Mutating a minibinder against a GntR-type domain

The target was an HTH gntR-type domain-containing protein, with this sequence: MNLDFSSEIPIYIQIAQSIEDGILNGILNEDEVIPSTTEISVKFKINPATVAKGFNLLVDEGIIYKRRGVGMFVSSGSKEKLIQKRKDKFYSNYIVSLIEEAKKLNISTADIIEMIRKGE

The starting design was a 71-residue minibinder: DEEDEAGNTRAELRFITKNRIDEAMEILYDTKKEFKKLGEEETERRRRLRRKMAALRAIMAALRRRLKRLQ

This is the structural model for those sequences.
Amino acid sequence: MNLDFSSEIPIYIQIAQSIEDGILNGILNEDEVIPSTTEISVKFKINPATVAKGFNLLVDEGIIYKRRGVGMFVSSGSKEKLIQKRKDKFYSNYIVSLIEEAKKLNISTADIIEMIRKGE
Amino acid sequence: DEEDEAGNTRAELRFITKNRIDEAMEILYDTKKEFKKLGEEETERRRRLRRKMAALRAIMAALRRRLKRLQ
Repeated sequence: MNLDFSSEIPIYIQIAQSIEDGILNGILNEDEVIPSTTEISVKFKINPATVAKGFNLLVDEGIIYKRRGVGMFVSSGSKEKLIQKRKDKFYSNYIVSLIEEAKKLNISTADIIEMIRKGE
Repeated sequence: DEEDEAGNTRAELRFITKNRIDEAMEILYDTKKEFKKLGEEETERRRRLRRKMAALRAIMAALRRRLKRLQ
């Protein structure tokens, strides 16, 4: 986990994204405990409230769950849910931008397809 | 650097400065979302939010320079 204080992305969002990345990369497995708010706040010298805000985003999405008195855990099915979430955004995050830039450069759809096939 | 009261004070200032940066980042993020929701006909509100975002970015730049000096 790396927190970037020079980014315009709030720290609580960066924390949530780092946990998601850990789940997607297999570092954090289903029903595994994640680092506590205290552990993260001490390690990175940040307000525990900011860490809690990041965790609450993931709780609201069902990516992690609270076991009262024990800690926060990776929810069952979280990896698949996160993969689907990224697939759903793949077009808007990458394909739209690709097409817009290609139009600026007068690169045809056929040329784009050939470029993709070369990368295979 | 001294590791007694002077070192502890420096660490406390780094923590406070980080918190102020984080608070400004959240306000800027929320302001950007509000800006995107405004219609193009709302020119005065859009102009006001642009000035707010510019001020927040200036504040964040100053705080980031302070944080760098405290390291």

None of these binders was made or tested, so every structure and binding effect here is a prediction.

The first variant changed K to Q at position 18 and Y to W at position 29. Its predicted affinity came out far behind the starting design, which remained the template. In the binder's first helix, K18 had packed against target F5 and hydrogen-bonded to the backbone of target F44, while Y29 lay against target P10 and I13. The variant had no reliable pose, and neither mutation could be singled out.

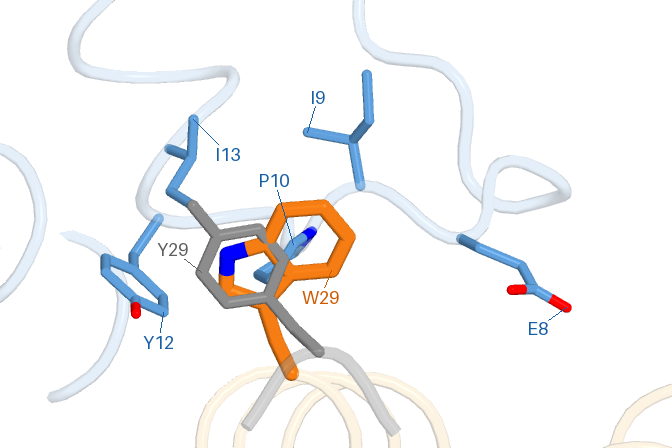
Y to W at position 29 near target P10 and I13, with the old side chain in gray, the new one in orange and target residues in blue. Each close-up shows one of several predicted models, with close polar atoms joined by dashes; the discussion ignores those that don't recur across predictions.

Pairing K to Q at position 18 with D to N at position 22 gave an interface predicted to bind worse. Binder N22 kept the aspartate's contacts, packing against target I11 and hydrogen-bonding to its backbone and to target T50. Q18 still touched target F5 but lost the bond to F44, and binder I21 slipped off F5. Those losses may explain the decline.

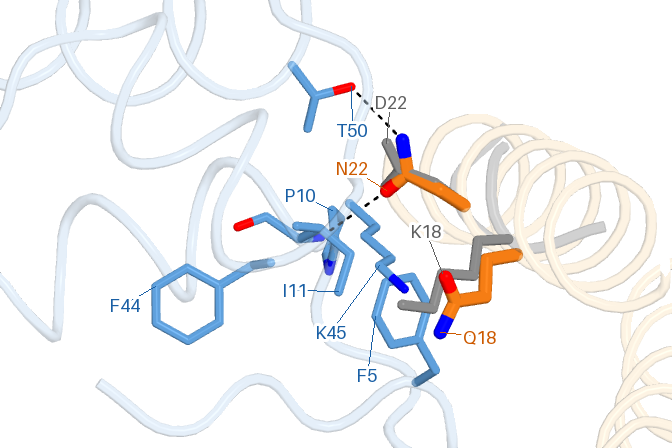
D to N at position 22 and K to Q at position 18, with target F5, I11, F44 and T50.

With F to D at position 15 and R to Y at position 64, computed affinity declined sharply. Binder F15 had covered target K45, I46 and N47, and R64, in the second helix, had hydrogen-bonded to the backbone of target F5, S6 and S7. Aspartate lacks the ring's broad surface and tyrosine lacks arginine's multiple donors, so either might have cost the variant a clear pose.

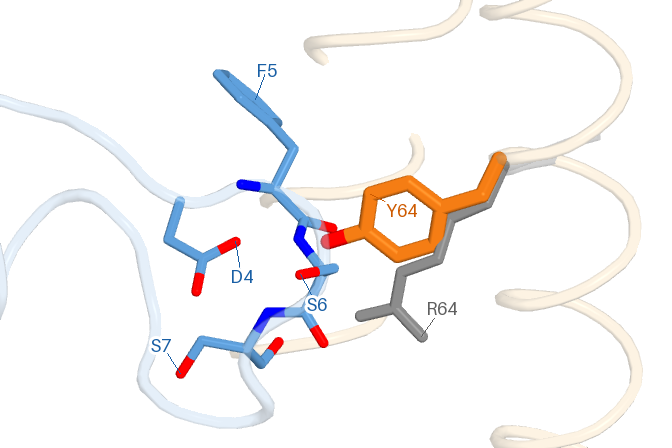
R to Y at position 64, laid onto the earlier pose beside target F5, S6 and S7.

The variant with A to P at position 11 looked like a much worse binder in the prediction, with no dependable placement. Binder A11 had no steady target contact, but proline probably disrupted the first helix, which carried most of the interface.

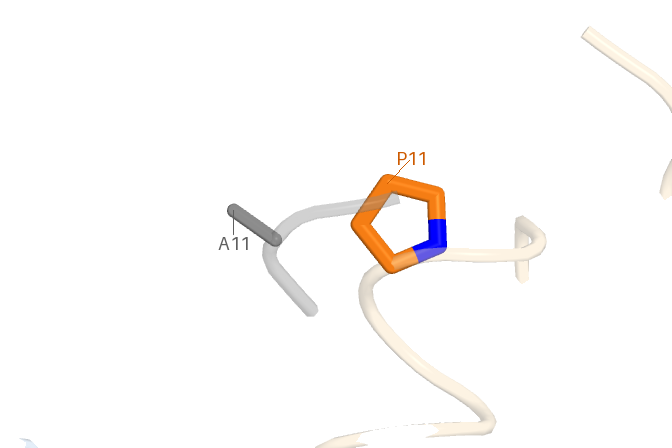
A to P at position 11, with no target residue close enough to draw.

For K to Q at position 18 alone, predicted affinity fell far behind the template, and the pose was uncertain. Glutamine is shorter than lysine and uncharged, so it was probably less able to lie along target F5 while reaching the F44 backbone.

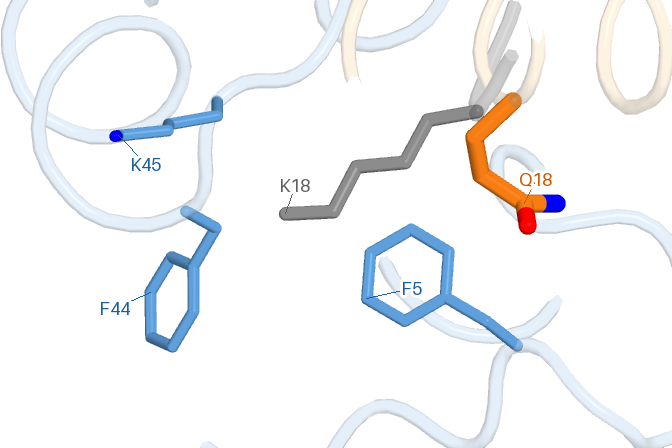
K to Q at position 18, with target F5, F44 and K45.

With K to L at position 32, the interface was predicted to bind much worse. Binder K32 had formed a salt bridge with target E8, which leucine cannot do. No convincing pose emerged, suggesting that this charge pair helped anchor the helix.

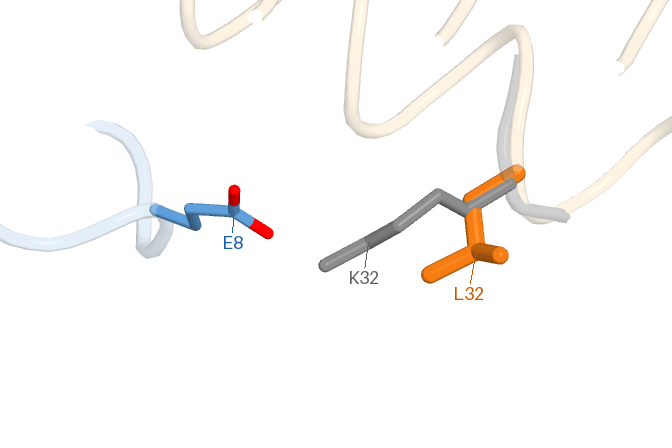
K to L at position 32, laid onto the earlier pose beside target E8.

Combining D to N at position 22 with Y to W at position 29 improved affinity in silico, and both mutations entered the template. Binder N22 preserved the contacts with target I11 and T50 while shedding a charge beside a hydrophobic residue. The larger ring of W29 kept target P10 and I13 and also reached I9. Either change, or both, could have helped.

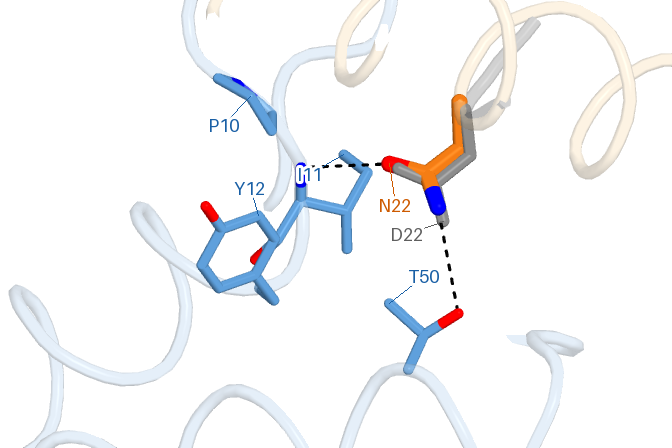
D to N at position 22, with target I11 and T50.

The variant with M to I at position 25 was modelled as a far worse binder than the new template. Binder M25 had nestled against target F5, P10 and I11. Isoleucine touched target E8, I9 and P10 instead, suggesting that a shorter, branched side chain could not reach F5 and I11.

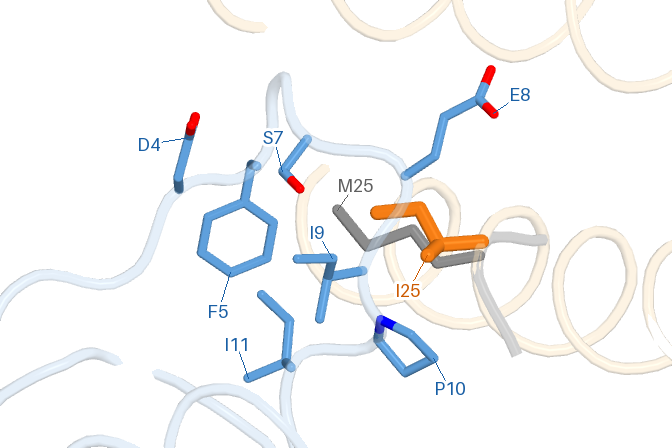
M to I at position 25, with target F5, E8, I9, P10 and I11.

For M to K at position 25, predicted affinity came out far behind, without a trustworthy pose. Lysine is long and flexible like methionine, but would bring a charge among target F5, P10 and I11. The site seemed to need both reach and hydrophobicity.

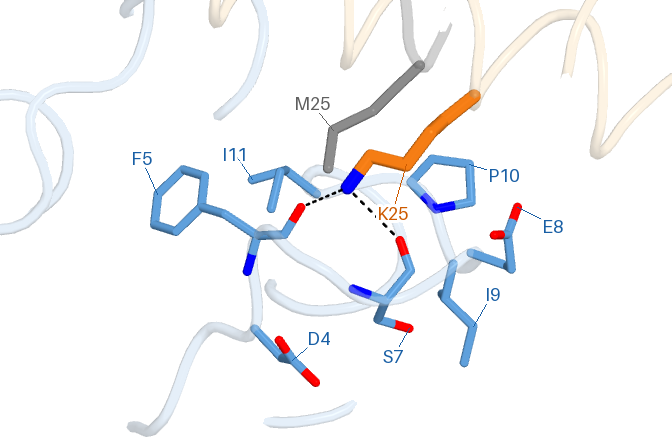
M to K at position 25, with target F5, P10 and I11.

Changing W to A at position 29 and R to I at position 57 gave an interface expected to bind much worse, with no clear placement. This removed both the ring lying on target I9, P10 and I13 and the second helix's salt bridge to target E8, so their separate costs were unknown.

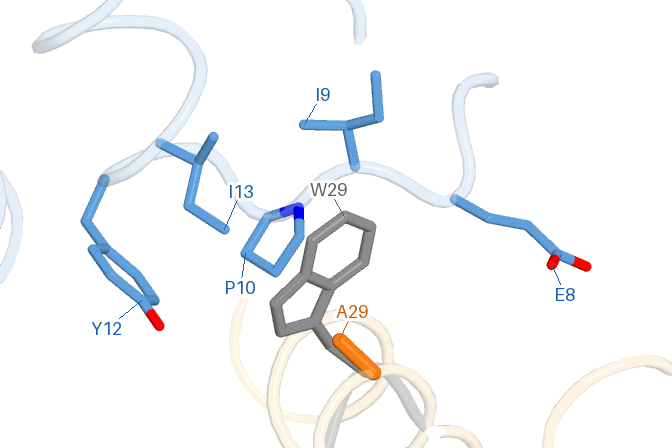
W to A at position 29, laid onto the earlier pose beside target I9, P10 and I13.

After N to D at position 22, computed affinity dropped steeply and the pose became unreliable. This restored the original aspartate while keeping W29, so the tryptophan alone did not account for the earlier gain. A neutral amide may sit more easily against target I11, though the two residues' matching contacts in earlier models left the reason open.

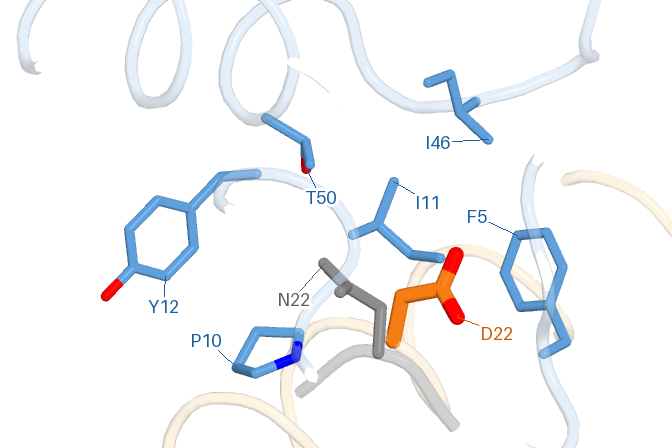
N to D at position 22, laid onto the earlier pose beside target I11 and T50.

The variant with F to V at position 15 looked like a worse binder in the model. Where phenylalanine had spanned target K45, I46 and N47, valine only grazed K45. It was apparently too small to cover this loop.

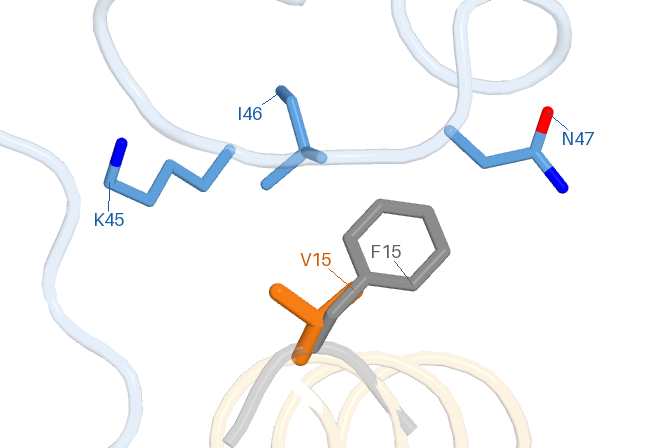
F to V at position 15, with target K45, I46 and N47.

With E to D at position 26, predicted affinity landed far behind the template, and no firm pose was found. Binder E26 had packed against target P10 and Y12 and formed a salt bridge with target K53. Aspartate has the same charge but one less methylene, so reach probably mattered.

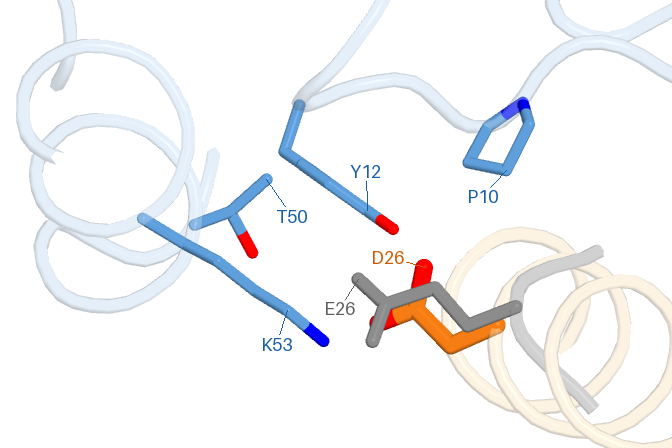
E to D at position 26, with target P10, Y12 and K53.

For E to D at position 42, the interface was predicted to bind better, and the mutation joined the template. This position lay in a binder loop, and neither residue steadily touched the target, so the contacts did not explain the gain.

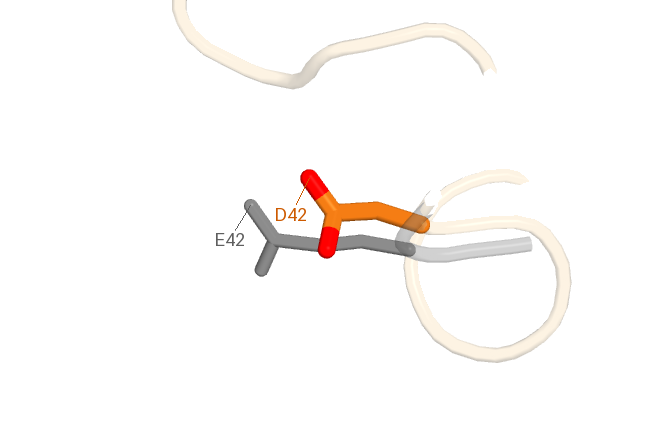
E to D at position 42, with no target residue close enough to draw.

On this updated template, K to Q at position 18 sharply lowered affinity in silico. Q18 stayed against target F5 but lost the hydrogen bond to the F44 backbone, and binder M25 lost touch with F5. Lysine seemed to help seat the neighboring stretch of helix as well.

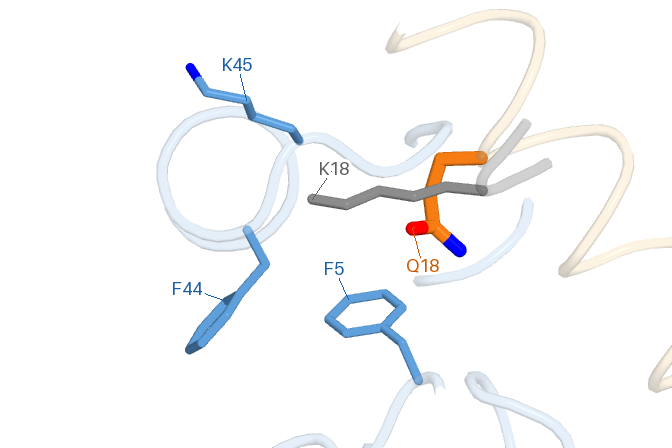
K to Q at position 18, with target F5, F44 and K45.

The variant with L to E at position 67 was predicted to be a far worse binder, with no settled pose. Binder L67, in the second helix, had only brushed target F5. So light a contact hardly explained the drop, although a charge beside that ring may have been unwelcome.

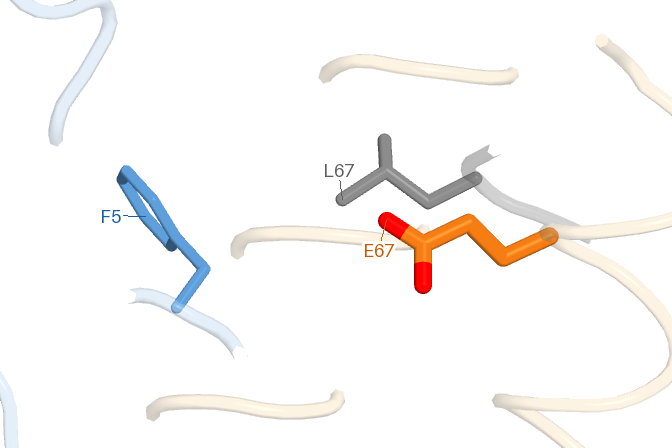
L to E at position 67, with target F5.

With N to D at position 19, predicted affinity came out ahead, and the mutation was kept. Binder N19 had lightly touched target N47, and D19 grazed both N47 and T50. Next door, binder K18 gained packing against target K45 and a hydrogen bond to its backbone, so the benefit may have been indirect.

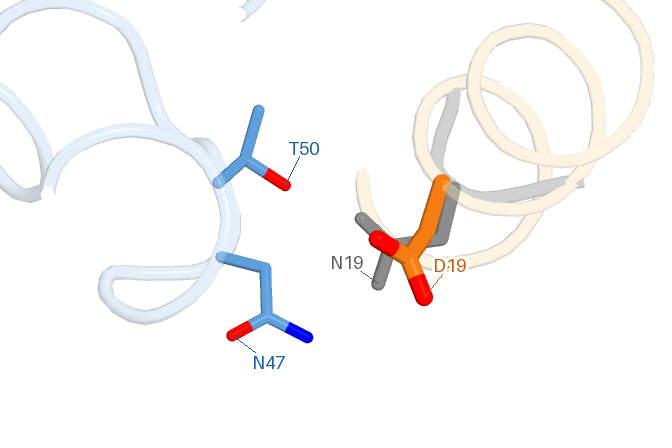
N to D at position 19, with target N47 and T50.

That variant was the best overall, predicted to bind far better than the starting design and with a confidently modelled interface. It carried N to D at position 19, D to N at 22, Y to W at 29 and E to D at 42: DEEDEAGNTRAELRFITKDRINEAMEILWDTKKEFKKLGEEDTERRRRLRRKMAALRAIMAALRRRLKRLQ

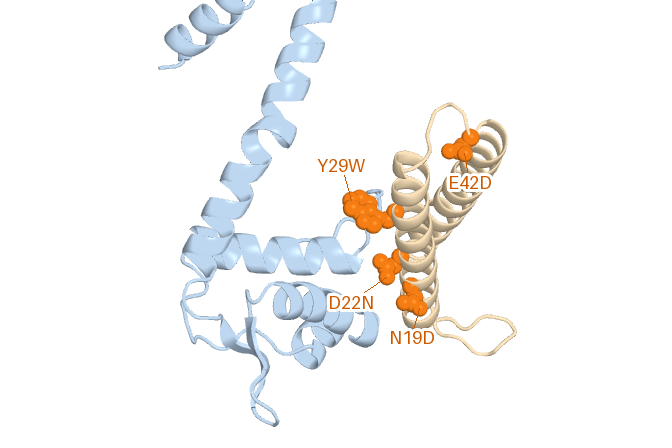
The final complex, with the target in pale blue, the binder in pale orange and the side chains that differ from the start as orange spheres.

The predictions favored a binder that laid its first helix across the target's F5, P10 and I11, with a long, unbranched hydrophobic residue, methionine, at position 25 and I21 alongside. They favored a large ring at 15 to cover target K45 to N47, and lysine at 18 to reach the F44 and K45 backbone. Neutral asparagine at 22, bonding to target I11 and T50, was preferred in combination with tryptophan at 29 over target I9, P10 and I13.

Around that core, the models favored full-length glutamate at 26 for target K53 and lysine at 32 for target E8. Binder R57 also paired with E8, and R64 held the backbone of target F5 to S7, though neither arginine was mutated alone. Aspartates at 19 and 42 were favored despite little or no direct contact. The changes to avoid, by these predictions, were shortening the side chains at 15, 18, 25 or 26, putting lysine at 25 or glutamate at 67, removing the charge at 32, and placing proline in the first helix.